A phenylalanine flanked by acidic side chains marked this site on the glycine cleavage system H protein, the target of an antibody Fv design.

Target sequence: MKLLPELKYSKDHEWVKVIDGDVVYIGITDYAQDQLGEILFVETPEVEDTVTKGVDFGVVESSKVASDLISPVNGEVLEVNEKLEDEPECINEDPYENWILKVKLADVAELDTLLSDKEYEAGLE

Starting Fv: VH: QVQLVQSGAEVKKPGSSVKVSCKASGGSFSRSYIHWVRQAPGQGLEWIGRIDVRSGKTNYNQKFKGRATITADKSTSTAYMELSSLRSEDTAVYYCARPGPKTRLTLDYWGQGTLVTVSS VL: QIQLTQSPSSLSASVGDRVTITCSASSSVLVIYWYQQKPGKAPKAWIYYTDKLESGVPSRFSGSGSGTDYTLTISSLQPEDFATYYCQQMDVKSGTFGGGTKVEIK

Folding the sequences together gives this model.
């Protein structure tokens, strides 16, 4: 299982990468893609939609299960990763390169409420 | 319960167009996918296409690309499929269908079907 | 575009027989879905994710396969299993049904 120490994590197996100040990428962890198996479909919001911490914004579906994507933050969707429309399995190849959303945070301070890599790892069983 | 209720049977002449409606109730229409599938008399199922109601993006079976147009109206919870340049081979029952909760890729809820007859 | 070939196109069998229906894809797919359709009715979702039974589907039904070759099996055919069965593949760009297999009870 791969974890990057520079990222923040949620209990719902999503990572957050700060790109610039209040702008982040969001994706699913290596643990999540491994548990799901090969990903067939990713449902995303639209650009300019609002995401709310703890509320689903989409779905990731594998050959075994469909799981809700739960936002780790509050903010506005700036971009969705259009590669996932045609090549959703790229998340299995590298979940940290293949982000799902680019989001402008409502409040940068909420990053301090997310888990470190060590805290996230400690919560796995 | 999710229900899909389709418009009534149609008789059309060759070269004309038909537009079939599919009104949804129960469940979330604005976050759903609506598929269209047809079945000629005595024949198998043929997928026409789908619409992601949330984004409005469509995907079509190559066979129907250029003739089929799938749309959705969130305000009325209604999807539409229009087929142009009709031929006798287009005589079929046309179904709308949508996924259930287990997967976005299977068709769990089906309309009652709309018979479209194309004859001179 | 993926093509699905079902075999046989029709069959007739006795109550209690083991029935196997095949679905072959023109190129490798990850998952196949199955539908049951009775005359005059819309299809019913029957098996999802290749091998998982929809709610209410009797345990005598099973699905299996990988790559290009998939099967639906009825371990002990019952009179109510008279129907046409369709395999289906769906991905982010396209969807395809197999040609169907009509199962008749002798």
């Amino acid at each position: 299982m791969k974890l990057l120490p520079e990222l923040k994590y949620s209990k719902d197996h999503e990572w957050v990468k700060v790109i610039d100040g209040d702008v982040v990428y969001i994706g699913i962890t290596d643990y999540a893609q491994d548990q799901l198996g090969e990903i067939l479909f990713v449902e995303t919001p639209e650009v300019e939609d609002t995401v709310t911490k703890g509320v689903d914004f989409g779905v990731v579906e594998s050959s075994k299960v469909a799981s809700d994507l739960i936002s780790p933050v509050n903010g506005e969707v700036l971009e969705v990763n259009e590669k996932l429309e045609d090549e959703p399995e790229c998340i299995n190849e590298d979940p940290y390169e293949n982000w799902i959303l680019k989001v402008k945070l409502a409040d940068v301070a909420e990053l301090d409420t997310l888990l470190s890599d060590k805290e996230y790892e400690a919560g796995l069983e | 319960q999710v229900q899909l209720v389709q418009s009534g049977a149609e008789v059309k002449k060759p070269g004309s167009s038909v537009k079939v409606s599919c009104k949804a109730s129960g469940g979330s229409f604005s976050r759903s996918y609506i598929h269209w599938v047809r079945q000629a008399p005595g024949q198998g199922l043929e997928w026409i296409g789908r619409i992601d109601v949330r984004s409005g993006k469509t995907n079509y079976n190559q066979k129907f690309k250029g003739r089929a147009t799938i749309t959705a109206d969130k305000s009325t919870s209604t999807a539409y499929m229009e087929l142009s340049s009709l031929r006798s081979e287009d005589t079929a029952v046309y179904y709308c269908a949508r996924p259930g909760p287990k997967t976005r890729l299977t068709l769990d809820y089906w309309g009652q079907g709309t018979l479209v007859t194309v004859s001179s | 575009q993926i093509q699905l070939t079902q075999s046989p196109s029709s069959l007739s069998a006795s109550v209690g027989d083991r029935v196997t229906i095949t679905c072959s894809a023109s190129s490798s797919v990850l998952v196949i879905y199955w539908y049951q359709q009775k005359p005059g009715k819309a299809p019913k979702a029957w098996i999802y994710y290749t091998d998982k039974l929809e709610s209410g589907v009797p345990s005598r039904f099973s699905g299996s396969g990988s790559g290009t070759d998939y099967t639906l099996t009825i371990s002990s055919l019952q009179p109510e299993d008279f129907a046409t069965y369709y395999c289906q593949q769906m991905d982010v760009k396209s969807g395809t049904f197999g040609g169907g297999t009509k199962v008749e009870i002798k």

Every structure and every verdict on binding here came from computation, not measurement. Numbering is sequential along each chain. Binder residues carry VH or VL, and all others belong to the target.

That phenylalanine, Phe41, initially met VH Tyr33, VH Arg104 and VL Val92. Nearby, Glu43 formed salt bridges with VH Arg31 and VH Arg104, while Glu61 hydrogen-bonded with VH CDR3 and VL Tyr49. Each candidate was built on the current lead, beginning with this Fv.

With VH Arg31 to Asp, VH Tyr33 to Trp and VH Arg104 to Leu, predicted binding came out far weaker than for the current lead. No reliable bound arrangement emerged. The edits removed both positive partners of Glu43, put a negative charge near it and enlarged a ring against Phe41. Lost charge pairing was a plausible cause, though no edit was isolated.

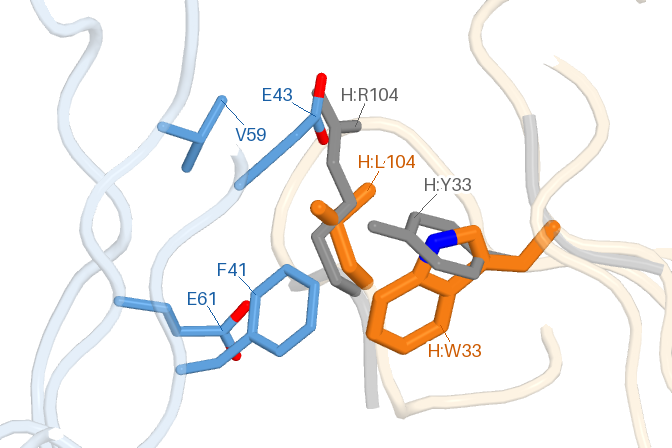
VH Arg104 to Leu and VH Tyr33 to Trp, laid onto the earlier pose, with old side chains gray, new ones orange and target Phe41, Glu43, Val59 and Glu61 blue. Each close-up shows one of several predicted models, with close polar atoms joined by dashes; only those that persist from model to model count as bonds in the text.

Introducing VH Arg104 to Tyr and VL Tyr49 to Leu sharply lowered the predicted affinity. The complex could not be modelled with confidence. Tyrosine could not replace the salt bridge to Glu43, and leucine lacked both the hydroxyl that had bonded to Glu61 and the ring that had lain along Ser63, Lys64 and Val65. Either loss may have mattered.

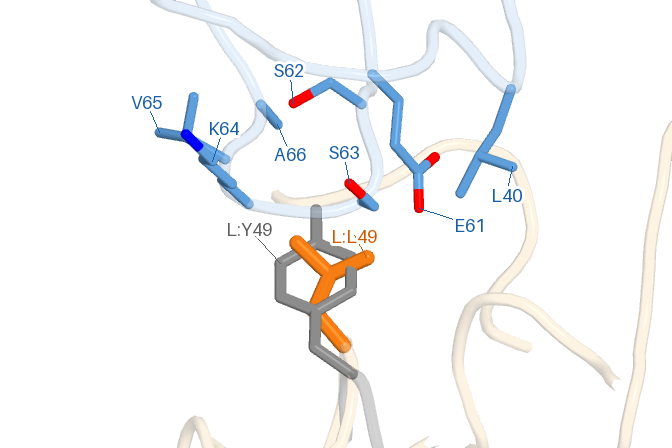
VL Tyr49 to Leu, with target Leu40 and Glu61 through Ala66.

The candidate carrying VH Arg50 to Phe and VH Leu105 to Lys was predicted to grip the target much less tightly. Its placement was uncertain. VH Arg50 had made no consistent contact, whereas VH Leu105 had rested against Leu40 and Glu61. Burying a charge beside Leu40 may have been costly, even with a glutamate nearby.

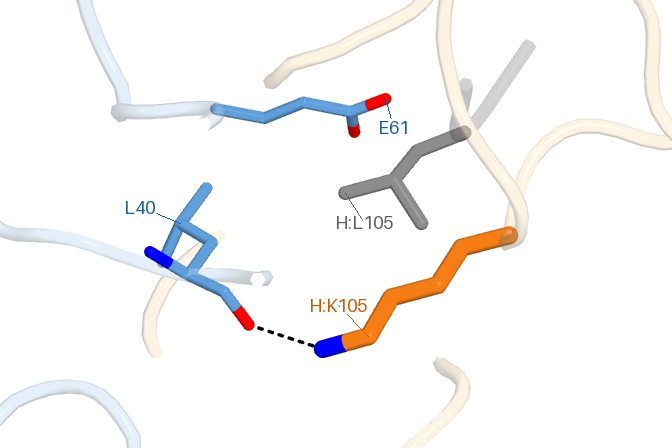
VH Leu105 to Lys, with target Leu40 and Glu61.

The candidate with VH Thr103 to Ser and VH Leu105 to Phe looked, in prediction, like a worse binder than the current lead. Serine kept the hydrogen bond to Glu61, and phenylalanine reached Phe41 while still meeting Leu40 and Glu61. These contacts did not explain the decline.

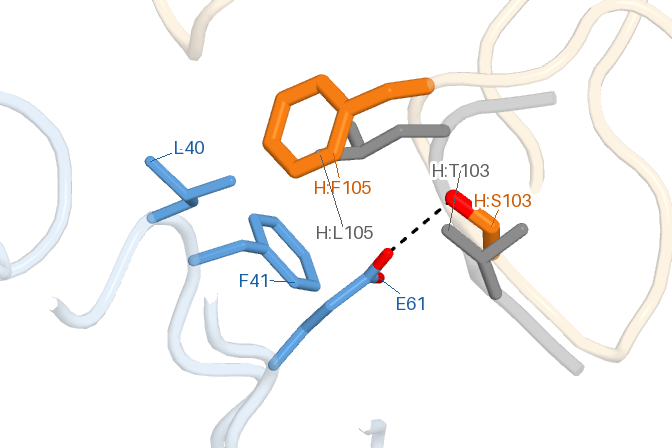
VH Leu105 to Phe and VH Thr103 to Ser, with target Leu40, Phe41 and Glu61.

VH Tyr33 to Met and VH Lys57 to Asn were expected to leave the Fv binding far less tightly. No dependable model of the complex resulted. Methionine removed an aromatic partner of Phe41, and the short, neutral asparagine could not reproduce lysine's salt bridge to Glu85, so both edits were plausible contributors.

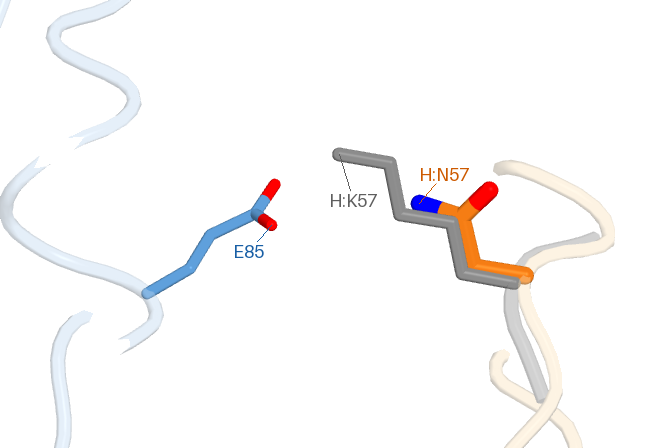
VH Lys57 to Asn, laid onto the earlier pose, with target Glu85.

With VH Thr103 to Ser and VL Val31 to Pro, computed binding came out stronger, and this candidate became the current lead. Serine again held the hydrogen bond to Glu61. The valine had only grazed Leu40 and Ser63, but proline settled against Ser63, and neighbouring VL Leu30 traded its contact with Glu38 for Ser63. Proline restricts the backbone and may have steadied VL CDR1 against this target loop, although it was not tested alone.

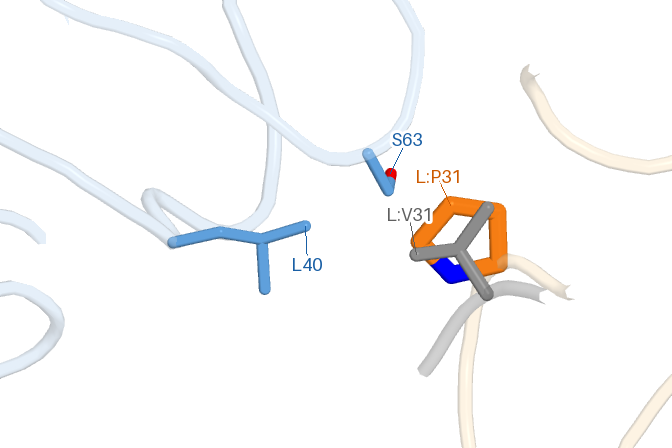
VL Val31 to Pro, with target Leu40 and Ser63.

Introducing VH Asp52 to Thr and VL Tyr49 to Trp greatly raised the predicted affinity, and both edits were carried forward. In VL CDR2, tryptophan kept the hydrogen bond to Glu61 and the packing along Ser63, Lys64 and Val65, and extended to Ala66. Its broader ring, which still offers a hydrogen-bond donor, seemed to suit this stretch.

Elsewhere, VH Tyr33 gained a hydrogen bond to Glu43 and VH Arg104 packed against that glutamate, while VH Leu105 lost contact with Glu61. VH position 52 had no stable contact before or after, but removing a negative charge near an acidic target could also have helped.

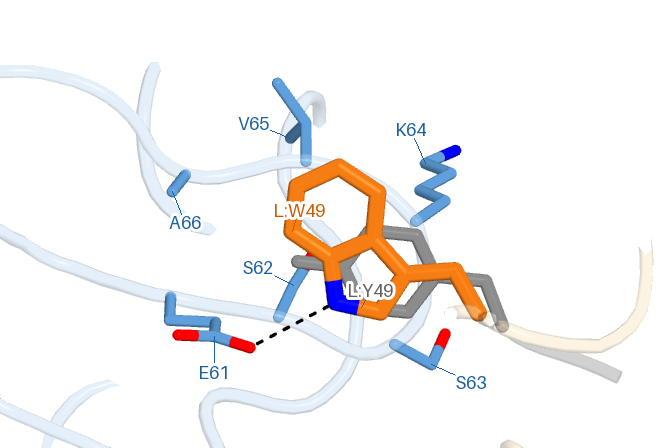
VL Tyr49 to Trp, with target Glu61 through Ala66.

The Fv bearing VH Arg54 to Tyr, VL Asp91 to Lys and VL Gly95 to Ser was predicted to grip more tightly and became the current lead. Tyrosine stayed against Glu46 but gave up arginine's hydrogen bond to Thr44. VH Arg31 now bonded to the Thr44 backbone and formed a salt bridge with Glu46, and VH Leu105 regained Glu61.

Unlike the aspartate, VL Lys91 reached the target and lay against Leu40, and its positive charge may have suited the acidic surroundings. VL position 95 remained without a lasting contact. The gain could not be assigned to any one edit.

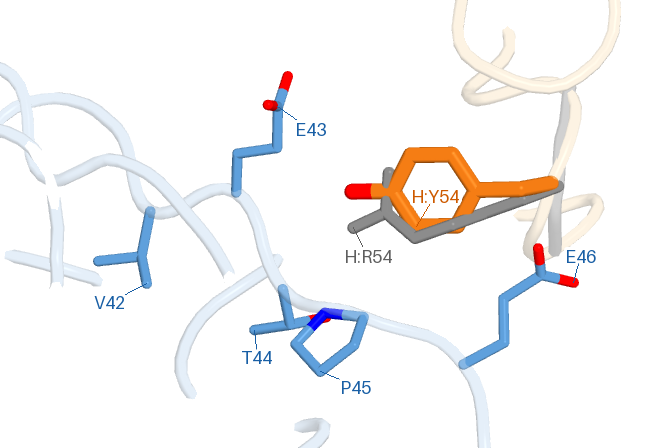
VH Arg54 to Tyr, with target Val42 through Glu46.

The candidate combining VH Leu105 to Lys, VL Trp49 to Asp and VL Lys91 to Glu looked like a far worse binder in prediction. It could not be placed reliably on the target. Charged groups replaced the leucine against Leu40 and Phe41 and the ring beside Glu61. Lost packing and repulsion from the added acids were both likely costs.

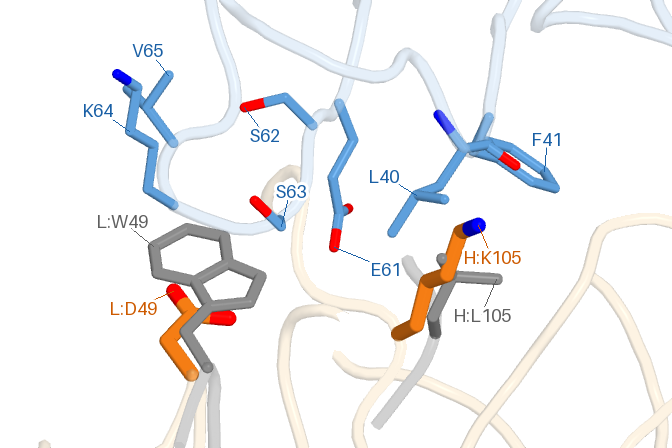
VL Trp49 to Asp and VH Leu105 to Lys, laid onto the earlier pose, with target Leu40, Phe41 and Glu61 through Val65.

VH Tyr54 to Arg and VL Pro31 to Leu were expected to leave the Fv binding much less tightly. The binder shifted on the target. Where tyrosine had met Glu46, arginine paired with Glu43 and Asp56, and leucine kept proline's contact with Leu40 but lost Ser63. VH Arg31 left Thr44 and Glu46 for Asp56 and Asp68, and VH Lys57 moved from Glu85 to Glu46. The new salt bridges apparently did not make up for the disturbed fit.

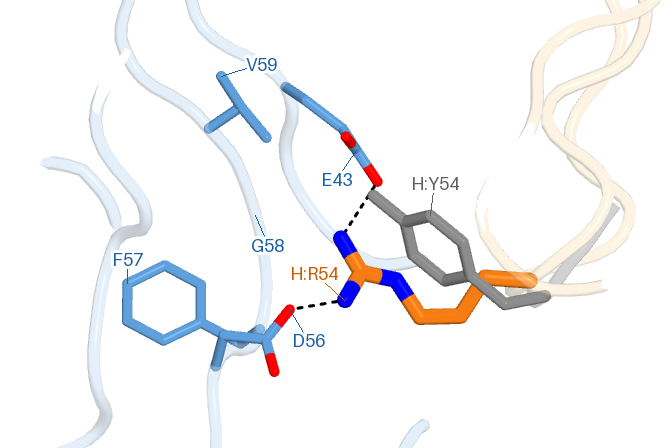
VH Tyr54 to Arg, with the old binder laid onto the new pose beside target Glu43 and Asp56 through Val59.

With VH Tyr33 to Asn and VH Tyr54 to Arg, predicted binding came out weaker than for the current lead. Asparagine only brushed Phe41, losing the ring's packing and its hydrogen bond to Glu43. Arginine kept the Glu46 contact, bonded to Thr44 and paired with Glu85. VH Arg31 switched from Thr44 and Glu46 to Glu43, and VH Lys57 no longer lay against Glu85. The missing ring over Phe41 may have outweighed the new polar contacts.

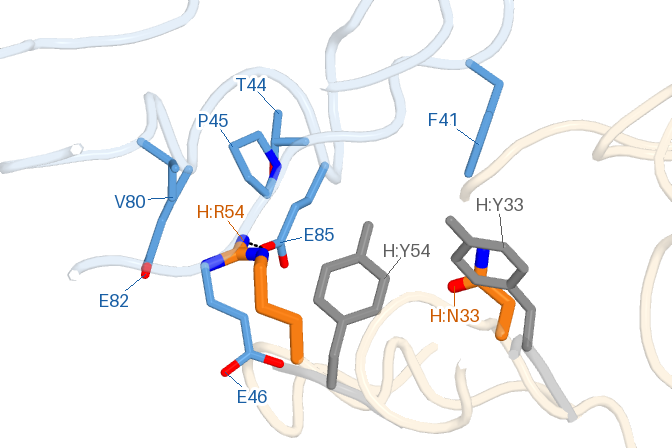
VH Tyr54 to Arg and VH Tyr33 to Asn, with target residues including Phe41, Thr44, Glu46 and Glu85.

Introducing VL Trp49 to Tyr and VL Val92 to Thr lowered the computed affinity. Tyrosine still bonded to Glu61 but fell short of Ala66. The valine had fitted against Phe41, Asp86 and Pro88, whereas threonine, similar in shape but polar, made only glancing contacts. Both positions lost packing, so either could have been responsible.

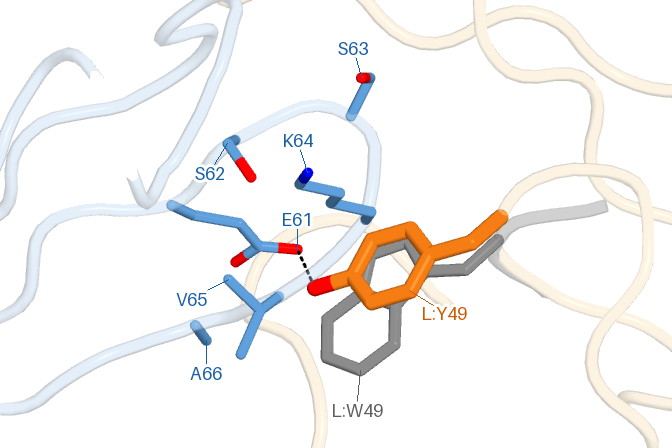
VL Trp49 to Tyr, with target Glu61 through Ala66.

The Fv with VH Leu105 to Phe and VL Val92 to Gly was predicted to grip far less tightly. Phenylalanine met the same residues as leucine, but glycine had no side chain to offer Phe41, Asp86 and Pro88. The VH Arg31 salt bridge to Glu46 also disappeared, as did the VH Tyr33 hydrogen bond and VH Arg104 packing at Glu43, suggesting a wider loosening.

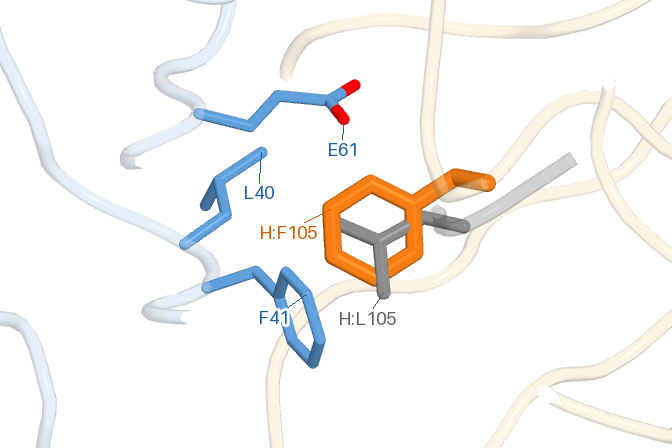
VH Leu105 to Phe, with target Leu40, Phe41 and Glu61.

The candidate with VH Asn59 to Ser and VH Leu105 to Phe was modelled as a much worse binder than the current lead. No trustworthy complex emerged. VH Asn59 had only skimmed Asp86, and every candidate carrying VH Phe105 had fallen behind. That pattern suggested the rigid ring fitted poorly beside Leu40 and Phe41, though it always came with another edit.

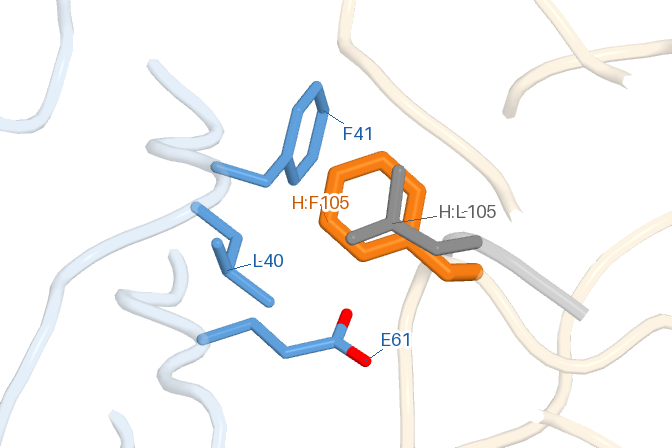
VH Leu105 to Phe, beside target Leu40, Phe41 and Glu61.

VH Arg31 to Asn and VH Asn59 to Tyr were expected to leave binding far weaker. The new asparagine lost arginine's hold on the Thr44 backbone and Glu46, while tyrosine only just reached Glu85 and Asp86. Losing a long, charged side chain at this acidic loop seemed the likelier cause.

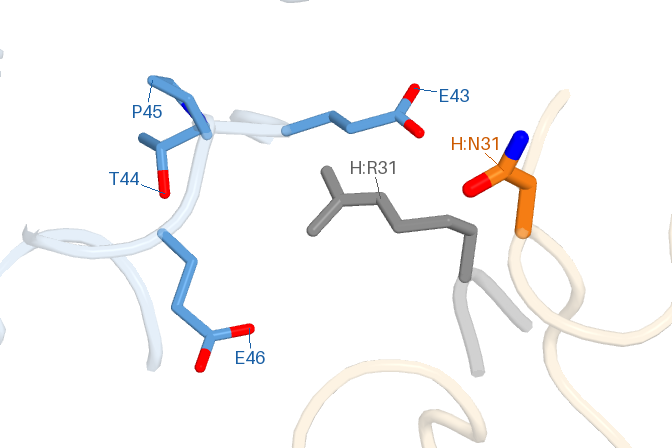
VH Arg31 to Asn, with target Glu43 through Glu46.

With VH Leu105 to Tyr and VL Pro31 to His, predicted binding came out far weaker than for the current lead. The bound position remained unresolved. Both original residues had touched Leu40, with proline also meeting Ser63, so larger, more polar rings may have crowded this patch.

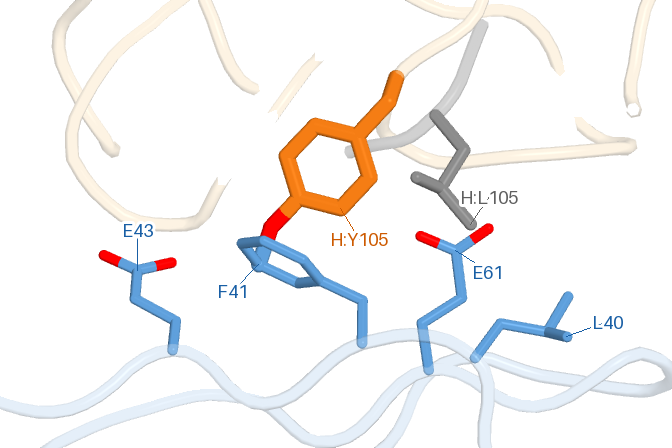
VH Leu105 to Tyr, with target Leu40, Phe41, Glu43 and Glu61.

Introducing VL Val92 to Ala and VL Lys93 to Tyr lowered the predicted affinity. Alanine retained Pro88 but lost Phe41 and Asp86. Tyrosine lay against Asp86 as lysine had, without the complementary charge. VH Tyr54 gained a hydrogen bond to the Thr44 backbone, which apparently did not offset these losses.

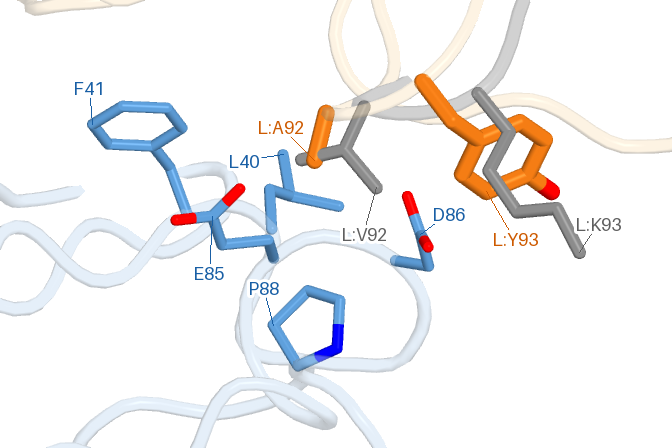
VL Val92 to Ala and VL Lys93 to Tyr, with target Leu40, Phe41, Glu85, Asp86 and Pro88.

The best design overall combined VH Asp52 to Thr, VH Arg54 to Tyr and VH Thr103 to Ser with VL Val31 to Pro, VL Tyr49 to Trp, VL Asp91 to Lys and VL Gly95 to Ser. It was predicted to bind far better than the starting Fv, with a confidently modelled interface.

Final Fv: VH: QVQLVQSGAEVKKPGSSVKVSCKASGGSFSRSYIHWVRQAPGQGLEWIGRITVYSGKTNYNQKFKGRATITADKSTSTAYMELSSLRSEDTAVYYCARPGPKSRLTLDYWGQGTLVTVSS VL: QIQLTQSPSSLSASVGDRVTITCSASSSVLPIYWYQQKPGKAPKAWIYWTDKLESGVPSRFSGSGSGTDYTLTISSLQPEDFATYYCQQMKVKSSTFGGGTKVEIK

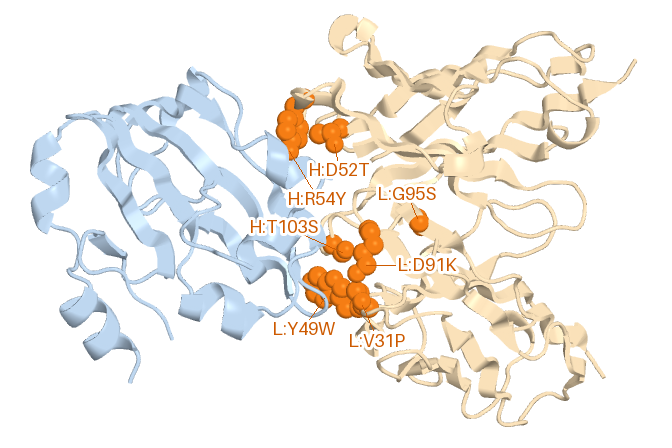
The whole final complex, with the target pale blue, the binder pale orange and side chains that differ from the start as orange spheres.

The predictions favored a binder that covered Leu40 and Phe41 with closely fitted side chains: an aromatic tyrosine at VH 33, and nonpolar leucine at VH 105 and valine at VL 92. Along Glu61 through Ala66, they favored a broad, hydrogen-bonding tryptophan at VL 49, a compact proline at VL 31 and a small hydroxyl side chain at VH 103. The surrounding acids were matched by positive residues, with VH Arg104 at Glu43, VH Arg31 at Glu46, and VH Lys57 and VL Lys93 at Asp86. More positive charge was not always preferred, since designs with tyrosine at VH 54 came out ahead of those that restored arginine.

Because edits always came in groups, these preferences remained inferences. The predictions argued against aromatic or charged residues at VH 105, smaller or polar ones at VL 92, bulky ones at VL 31, losing the rings at VH 33 or VL 49, adding acids to the interface, and removing the arginines that faced Glu43 and Glu46.